# Shaping a nanobody against a Rahnella plasmid stabilization protein

The target is a plasmid stabilization system protein from Rahnella, or possibly one domain of it: MSATKSKITIEYLQTVKLSIDEIASFQTLQGNDPLKIINAVLDEFETKVKVFPLSCPVSPDLAALGIIKYRECNTLSGYRIIYTYDEPANLISVYVLLSQRQNVQALLFKKLIMG

The starting binder is a nanobody: QVQLVESGGGLVRTGGSLRLSCAASGSISDIRYAKWYRQAPGLQREWIATILVGRRASYASSVEGRFTGSRENEETVYLYLNNLEPEDTAVYYCEVRLFGTSENYWGQGTQVTVSS

Predicted structure:
Amino acid sequence: MSATKSKITIEYLQTVKLSIDEIASFQTLQGNDPLKIINAVLDEFETKVKVFPLSCPVSPDLAALGIIKYRECNTLSGYRIIYTYDEPANLISVYVLLSQRQNVQALLFKKLIMG
Amino acid sequence: QVQLVESGGGLVRTGGSLRLSCAASGSISDIRYAKWYRQAPGLQREWIATILVGRRASYASSVEGRFTGSRENEETVYLYLNNLEPEDTAVYYCEVRLFGTSENYWGQGTQVTVSS
């Protein structure tokens, strides 16, 4: 019996919603169905972290900068999701959704500077 | 709990316009996507529009060019029905998927009746 299985709240920041718009634009240009891809990415992520919030490793790119609170989920469809887990609140906060080749450092600096 | 409230249906003459809305309340989660369906008497439910974040939308061929979906905020989506025809008479439903949930939510439907 899992004694730690409780209701986990997942919040998505605006940067993620902006990323979804960019993915939708790119996927549409490639002739793909953006809803199918966005759902596959988010559903894989949510299924994984709802079972085990710390199942994804600390983000390597951010760890290289000494920043260890952000975790990175790499989905099968080739997208990276950057999140944190606040255990007392049982809260997952999702900060960024990236393609494999995007620079997470640059995107986080942009988000921090702009707000 | 999440509650969906659909509104904006009514009786309109051929060529008229209506604005349907679908609002999610009782949750702090934002809408990941909304889909609009309609069901005319004696027919199967028909997908007519999908509205995604960032104002992207897609439409069934039967309504493309006449119906326009949009999002006003993170909790509300609209469907603008223009140049309505009697064949558009149906109960219109929205289906909503929220961020952070594995469930889809349905409204009770709003009746649109287009008279000749």
């Amino acid at each position: 019996m899992s004694a730690t299985k409780s209701k986990i709240t997942i919040e998505y920041l605006q940067t993620v919603k902006l990323s979804i718009d960019e993915i939708a634009s790119f996927q549409t240009l490639q002739g793909n169905d953006p809803l199918k891809i966005i759902n596959a990415v988010l559903d894989e992520f949510e299924t994984k972290v709802k079972v085990f919030p710390l199942s994804c490793p600390v983000s390597p790119d951010l760890a290289a900068l000494g920043i260890i609170k952000y975790r990175e989920c790499n989905t099968l469809s080739g997208y990276r999701i950057i999140y944190t887990y606040d255990e007392p609140a049982n809260l997952i906060s999702v900060y960024v959704l990236l393609s494999q080749r995007q620079n997470v450092q640059a995107l986080l600096f942009k988000k921090l500077i702009m707000g | 709990q999440v509650q969906l409230v659909e509104s904006g249906g009514g009786l309109v003459r051929t060529g008229g316009s209506l604005r349907l809305s679908c609002a999610a309340s009782g949750s702090i989660s934002d809408i990941r996507y909304a889909k609009w369906y309609r069901q005319a008497p004696g027919l199967q439910r028909e997908w007519i529009a999908t509205i995604l974040v960032g104002r992207r939308a897609s439409y069934a061929s039967s309504v493309e060019g006449r119906f326009t979906g949009s999002r006003e905020n993170e909790e509300t989506v609209y469907l603008y029905l223009n140049n309505l025809e009697p064949e558009d008479t149906a109960v219109y439903y929205c289906e909503v998927r929220l961020f952070g949930t594995s469930e889809n939510y349905w409204g009770q439907g709003t009746q649109v009746t287009v008279s000749s």

The site is mostly helical, with Ile10 and Tyr12 contributed by strand. It offers hydrophobic side chains (Ile20, Ala24, Pro34, Leu35, Leu42), acids (Asp21, Asp43, Glu46), bases (Lys17, Lys50) and polar groups (Gln14, Ser25, Thr28, Asn39).

Every structure and binding outcome here is computed, and none is measured. Each candidate is made from the best design so far and compared with it. Mutations are always in the binder, which is numbered sequentially rather than by an antibody scheme.

## Tyr33 to Met, Arg56 to Gln

Tyr33, in CDR1, rests on the target's Leu35 and Asn39. Arg56, in CDR2, forms a salt bridge with the target's Asp21 and lies against Ala24 and Ser25. In which direction do Met and Gln push predicted binding?

Downward. Met33 keeps only Leu35, while Gln56 touches Ala24 and hydrogen-bonds to Ser25 but loses the salt bridge. Reduced coverage at either position may be responsible.

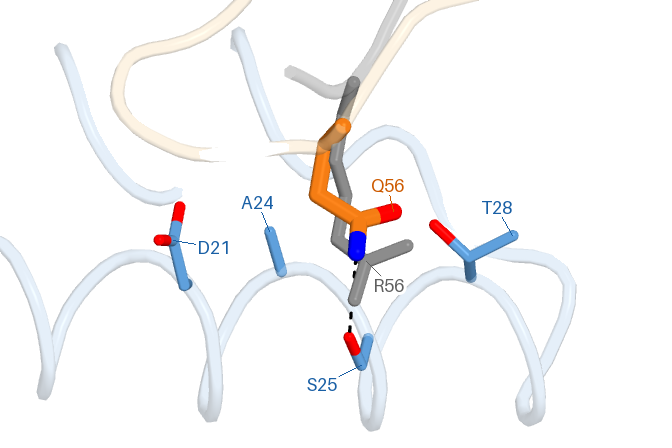
Arg56 to Gln, with the old side chain gray, the new one orange, and the target's Asp21, Ala24, Ser25 and Thr28 blue. In every panel, a dashed line is a polar contact in that particular model; the text counts only contacts that most of the models share.

## Arg32 to Gly, Arg97 to Leu

Arg32, in CDR1, pairs with the target's Asp43 and Glu46, hydrogen-bonds to Asn39 and leans on Leu42. Arg97, in CDR3, also pairs with Asp43. In what direction, if any, would these mutations move modelled binding?

Steeply downward, leaving no reliable pose. Removing both positive charges probably leaves the target's acidic patch without a partner.

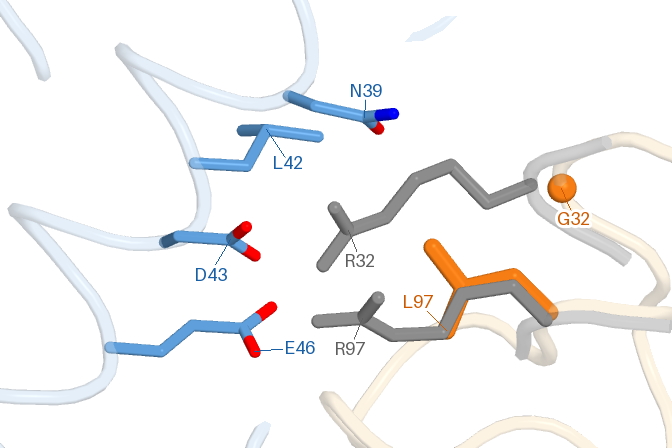
Arg32 to Gly and Arg97 to Leu, laid onto the earlier pose near the target's Asn39, Leu42, Asp43 and Glu46.

## Leu52 to Thr, Gly100 to Asn

Leu52, in CDR2, grazes the target's Ala24, Leu35 and Ile38. The backbone of Gly100, in CDR3, hydrogen-bonds to the target's Glu46 and Lys50. Do Thr and Asn improve predicted binding?

No, they make it far worse, and the binder cannot be placed with confidence. A side chain at 100 may disturb a close backbone approach, though Thr52 could share the blame.

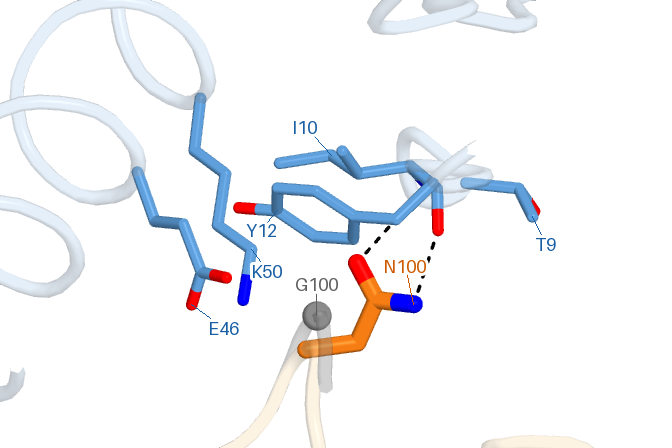
Gly100 to Asn near the target's Ile10, Tyr12, Glu46 and Lys50.

## Leu52 to Arg, Gly54 to Asn

Leu52 again starts at the edge of the target's hydrophobic surface, and nearby Gly54 just brushes the target's Asp21. Would this candidate be expected to bind any differently?

Yes, much more weakly, with no dependable pose. Arginine may be ill-suited to those nonpolar neighbors, or the loop may need glycine's flexibility.

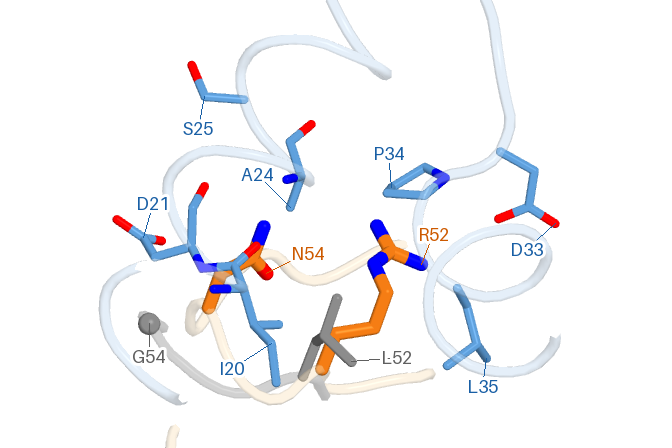
Leu52 to Arg and Gly54 to Asn, laid onto the earlier pose near the target's Ile20, Asp21, Ala24 and Leu35.

## Val53 to Arg, Gly100 to Trp

Val53, in CDR2, sits against the target's Ile20, and Gly100 holds its backbone bonds to Glu46 and Lys50. Which way do Arg and Trp push computed binding?

Sharply downward, and no convincing complex emerges. Both put large side chains where small ones lie close to the target, so crowding is plausible at either site.

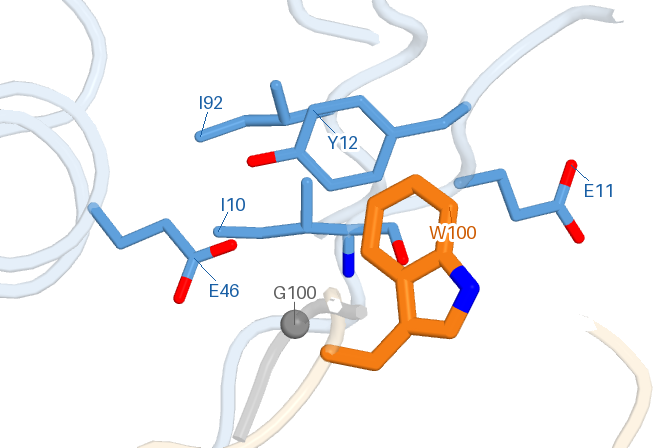
Gly100 to Trp, laid onto the earlier pose near the target's Ile10, Glu11, Tyr12 and Glu46.

## Val53 to Gly, Phe99 to Trp

Val53 touches the target's Ile20, while Phe99, in CDR3, nestles among the target's Tyr12, Lys17, Ile20 and Leu42. Where, if anywhere, would Gly and Trp move predicted binding?

Downward. Gly53 gives up Ile20, although the binder's Leu52 now reaches it. Trp99 keeps the same partners, but the neighboring Gly100 loses its bonds to Glu46 and Lys50, suggesting that the larger ring shifts the loop.

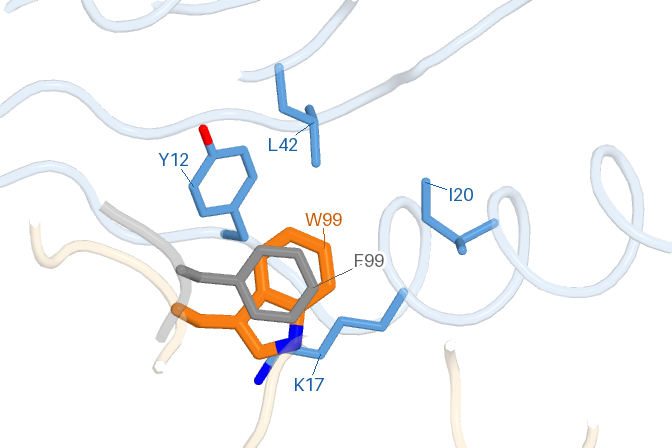
Phe99 to Trp among the target's Tyr12, Lys17, Ile20 and Leu42.

## Val53 to Thr, Ala57 to Ile

Val53 has the target's Ile20 as its partner, and Ala57, also in CDR2, has no lasting contact. Do Thr and Ile improve modelled binding?

Yes, and this becomes the best design so far. Thr53 keeps Ile20 and adds packing and a hydrogen bond with the target's Asp21, while the binder's Leu52 also settles on Ile20. Threonine is shaped like valine but carries a hydroxyl, which plausibly suits this border between nonpolar and acidic surface. Ile57 makes no steady contact, though it could help indirectly.

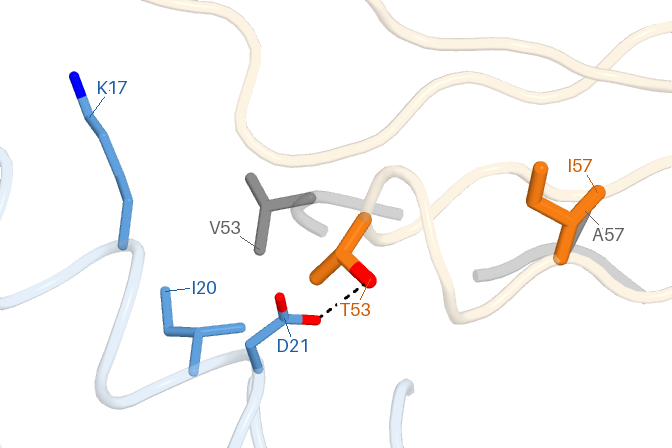
Val53 to Thr and Ala57 to Ile, with the target's Lys17, Ile20 and Asp21.

## Tyr33 to Asn, Phe99 to Tyr

Tyr33 covers the target's Leu35 and Asn39, and Phe99 lies among Tyr12, Lys17, Ile20 and Leu42. Would Asn and Tyr leave predicted binding any different?

Yes, weaker. Asn33 retains Leu35 and hydrogen-bonds to Asn39, but Tyr99 loses Ile20. The added hydroxyl may fit poorly in this largely nonpolar spot, or the ring at 33 may be missed.

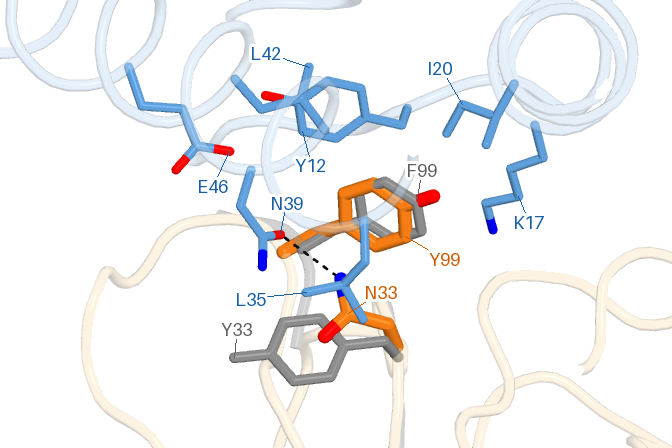
Phe99 to Tyr and Tyr33 to Asn, with the target's Tyr12, Lys17, Ile20, Leu35, Asn39 and Leu42.

## Ile57 to Ala, Phe99 to Trp

Ile57 has no stable partner, and Phe99 still meets the target's Tyr12, Lys17, Ile20 and Leu42. In which direction do Ala and Trp push computed binding?

Far downward. Trp99 keeps those partners, but the binder's Gly100 loses its bond to Glu46, and its Asp30 and Glu74 stop packing against the target's Lys17. Both tryptophan candidates disturb Gly100, which points to excess bulk, although undoing Ile57 may also cost something.

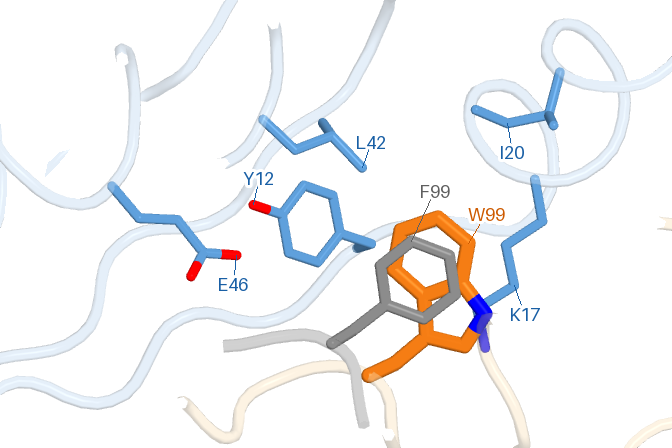
Phe99 to Trp beside the target's Tyr12, Lys17, Ile20, Leu42 and Glu46.

## Leu52 to Phe, Thr53 to Lys

Leu52 now lies on the target's Ile20, Pro34 and Leu35. Thr53 touches Ile20 and hydrogen-bonds to Asp21. In what direction, if any, would Phe and Lys move predicted binding?

Strongly downward, with no trustworthy pose. Lysine could in principle pair with Asp21, but this stretch of loop may lack room for larger side chains.

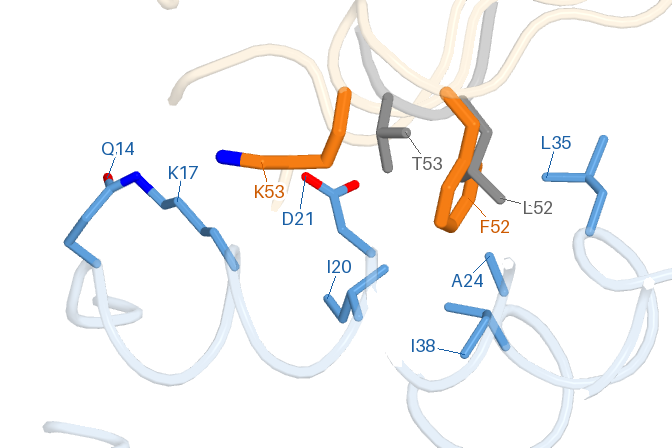
Leu52 to Phe and Thr53 to Lys near the target's Lys17, Ile20, Asp21, Ala24 and Leu35.

## Ser58 to Thr, Thr101 to Ser

Ser58, in CDR2, makes no steady contact, and Thr101, in CDR3, only skims the target's Glu46 and Lys50. Does exchanging these similar residues improve modelled binding?

Yes, and both mutations are carried forward. Thr58 still has no regular partner, and Ser101 merely grazes Asp43 and Glu46. Elsewhere, the binder's Tyr33 and Arg56 gain hydrogen bonds to the target's Asn39 and Thr28, respectively, while Leu52 leaves Pro34 and Leu35. The mutated residues' own contacts do not explain the gain.

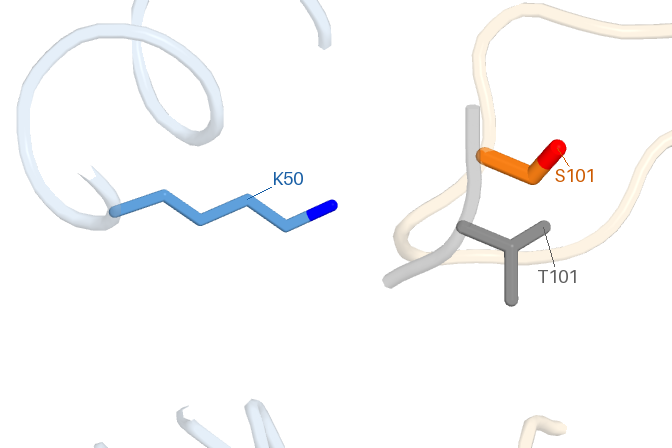
Thr101 to Ser near the target's Lys50.

## Ile28 to Val, Phe99 to Leu

Ile28, in CDR1, has no consistent contact, while Phe99 spans the target's Tyr12, Lys17, Ile20 and Leu42. Would these smaller residues be expected to bind any differently?

No, essentially no differently, and neither is kept. Val28 remains uninvolved, and Leu99 holds Tyr12 and Lys17 but loses Ile20 and Leu42. A smaller nonpolar residue seems tolerable here, perhaps helped by new packing of the binder's Asp30 on Lys17 and Arg32 on Ile38.

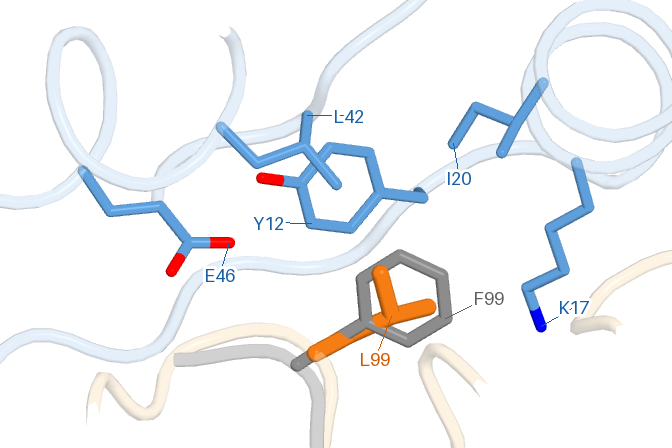
Phe99 to Leu with the target's Tyr12, Lys17, Ile20, Leu42 and Glu46.

## Arg56 to His, Leu98 to Phe

Arg56 at this stage touches the target's Asp21 and Ala24, hydrogen-bonds to Ser25 and Thr28, and bonds to Asp21 through its backbone. Leu98, in CDR3, has no steady partner. Which way do His and Phe push predicted binding?

Upward, giving a new best design so far. His56 lies against Asp21, Ala24 and Ser25, bonding to the Ser25 side chain and the backbones of Asp21 and Ser25. The binder's Arg55 gains a salt bridge to Asp21, and Leu52 returns to Pro34 and Leu35, although Thr53 leaves Lys17 and Ile20. A compact polar ring may fit this helix well, but an indirect contribution from Phe98, which makes no lasting contact, remains possible.

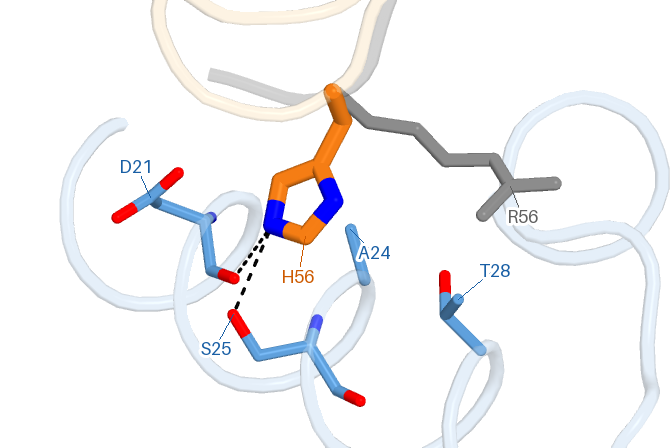
Arg56 to His, with the old binder laid onto the new pose, near the target's Asp21, Ala24, Ser25 and Thr28.

## Leu52 to Thr, Ser101 to Asp

Leu52 rests on the target's Pro34 and Leu35, and Ser101 lies at the fringe of Glu46 and Lys50. Where, if anywhere, would Thr and Asp move computed binding?

Downward. Thr52 trades its hydrophobic contacts for a hydrogen bond to Asp21, and the binder's Arg55 loses its links to Asp21 and Ser25. That looks like a poor exchange. Asp101 stays peripheral, though its charge may be unwelcome near Glu46.

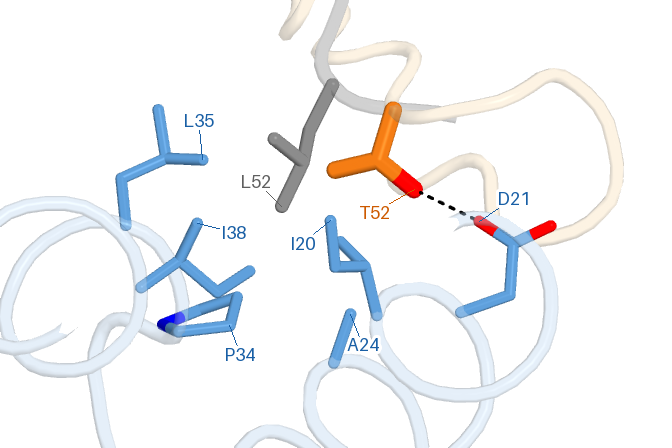
Leu52 to Thr near the target's Ile20, Asp21, Pro34 and Leu35.

## Arg32 to Leu, Ser102 to Asn

Arg32 engages the target's Asn39, Leu42, Asp43 and Glu46, while Ser102, in CDR3, just brushes Lys50. Do Leu and Asn improve predicted binding?

No, they make it worse. Leu32 keeps only Leu42, and Asn102 makes glancing contact with Asp43 and Glu46. The binder's Tyr33 and Arg97 pick up hydrogen bonds to Asn39, but these probably cannot replace the lost salt bridges.

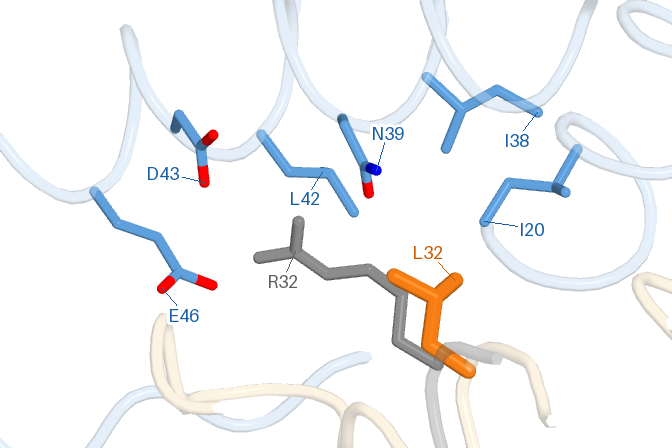
Arg32 to Leu near the target's Asn39, Leu42, Asp43 and Glu46.

## Asp30 to Gln, Arg97 to Ser

Asp30, in CDR1, forms a salt bridge with the target's Lys17, as Arg97 does with Asp43. Would Gln and Ser leave modelled binding any different?

Yes, weaker. Gln30 hydrogen-bonds to the backbone of the target's Tyr12, and Ser97 finds no steady partner. The lost charge pairs are the likely cause, though their shares cannot be separated.

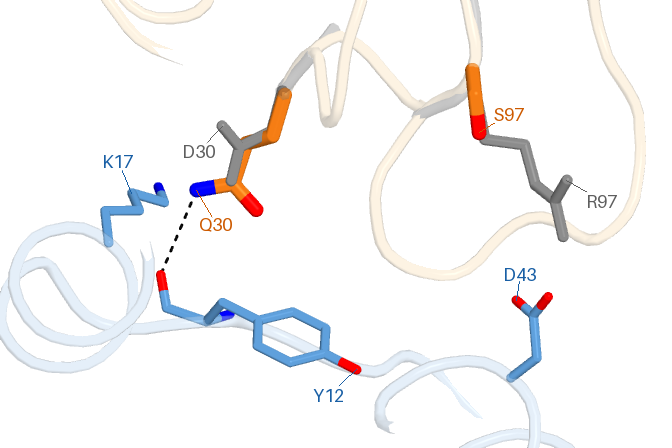
Asp30 to Gln and Arg97 to Ser, with the target's Tyr12, Lys17 and Asp43.

## Tyr33 to Asn, Arg55 to Tyr

Tyr33 lies over the target's Leu35 and Asn39. Arg55, in CDR2, pairs with Asp21 and hydrogen-bonds to Ser25. In which direction do Asn and Tyr push predicted binding?

Downward. Asn33 again keeps Leu35 and bonds to Asn39. Tyr55 touches Asp21 and bonds to it through its own backbone, but offers no charge and loses Ser25. Either the missing salt bridge or the smaller residue at 33 could account for the decline.

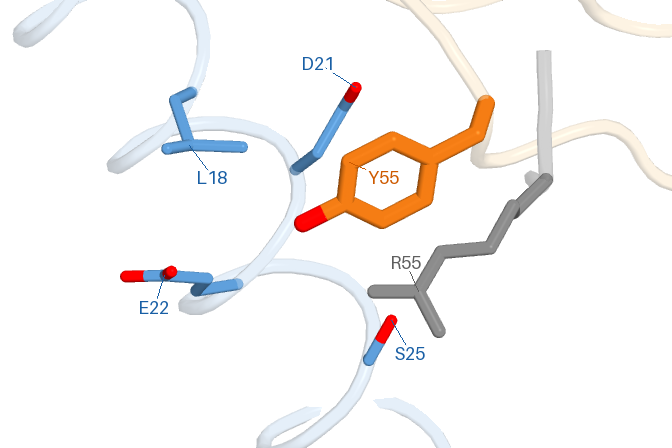
Arg55 to Tyr near the target's Leu18, Asp21, Glu22 and Ser25.

## Ser101 to Asn, Ser102 to Arg

Ser101 grazes the target's Glu46 and Lys50, and Ser102 grazes Lys50. In what direction, if any, would Asn and Arg move computed binding?

Downward. Asn101 stays marginal, yet Arg102 gains a salt bridge with the target's Asp43 and a hydrogen bond to Thr47. The contacts do not explain the loss. Possibly Asp43, already paired with the binder's Arg32 and Arg97, has little more to offer.

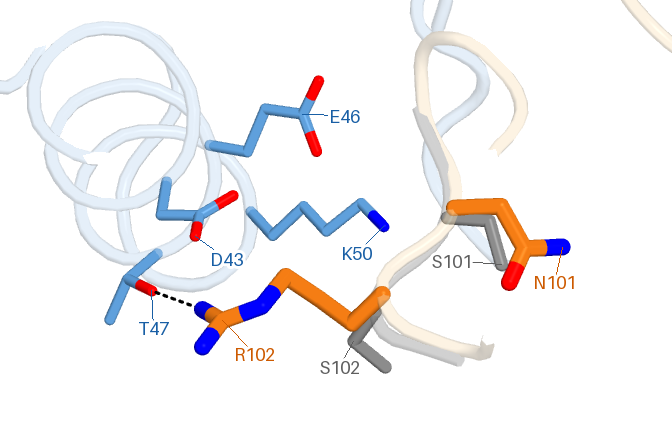
Ser102 to Arg and Ser101 to Asn near the target's Asp43, Glu46, Thr47 and Lys50.

## What this target wants

The best design overall carries Val53 to Thr, Arg56 to His, Ala57 to Ile, Ser58 to Thr, Leu98 to Phe and Thr101 to Ser. It has a confidently modelled interface and is predicted to bind far better than the start.

Its sequence is: QVQLVESGGGLVRTGGSLRLSCAASGSISDIRYAKWYRQAPGLQREWIATILTGRHITYASSVEGRFTGSRENEETVYLYLNNLEPEDTAVYYCEVRFFGSSENYWGQGTQVTVSS

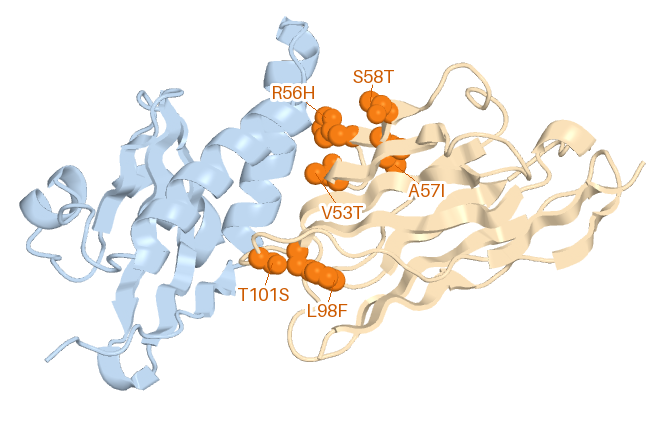
The final complex, with the target pale blue, the binder pale orange and the side chains that differ from the start as orange spheres.

The predictions favor matched charges. The binder's Arg32 and Arg97 face the target's Asp43, with Arg32 also reaching Glu46. Its Asp30 and framework Glu74 face Lys17, and its Arg55 faces Asp21. Beside that last pair, compact hydrogen-bonding residues, Thr53 and His56, suit the helix from Asp21 to Ser25.

They also favor moderately sized side chains on the nonpolar surface: the binder's Leu52 on the target's Pro34 and Leu35, Tyr33 on Leu35 and Asn39, and Phe99 among Tyr12, Lys17, Ile20 and Leu42, where leucine appears tolerable. Glycine at binder position 100 lets the backbone meet the target's Glu46 and Lys50.

Since mutations came in pairs, the cautions are inferences. The predictions disfavor stripping those charges, putting long basic residues at 53, replacing Leu52, Tyr33 or Gly100, and enlarging Phe99. An added salt bridge at the edge of the site does not by itself promise better predicted binding.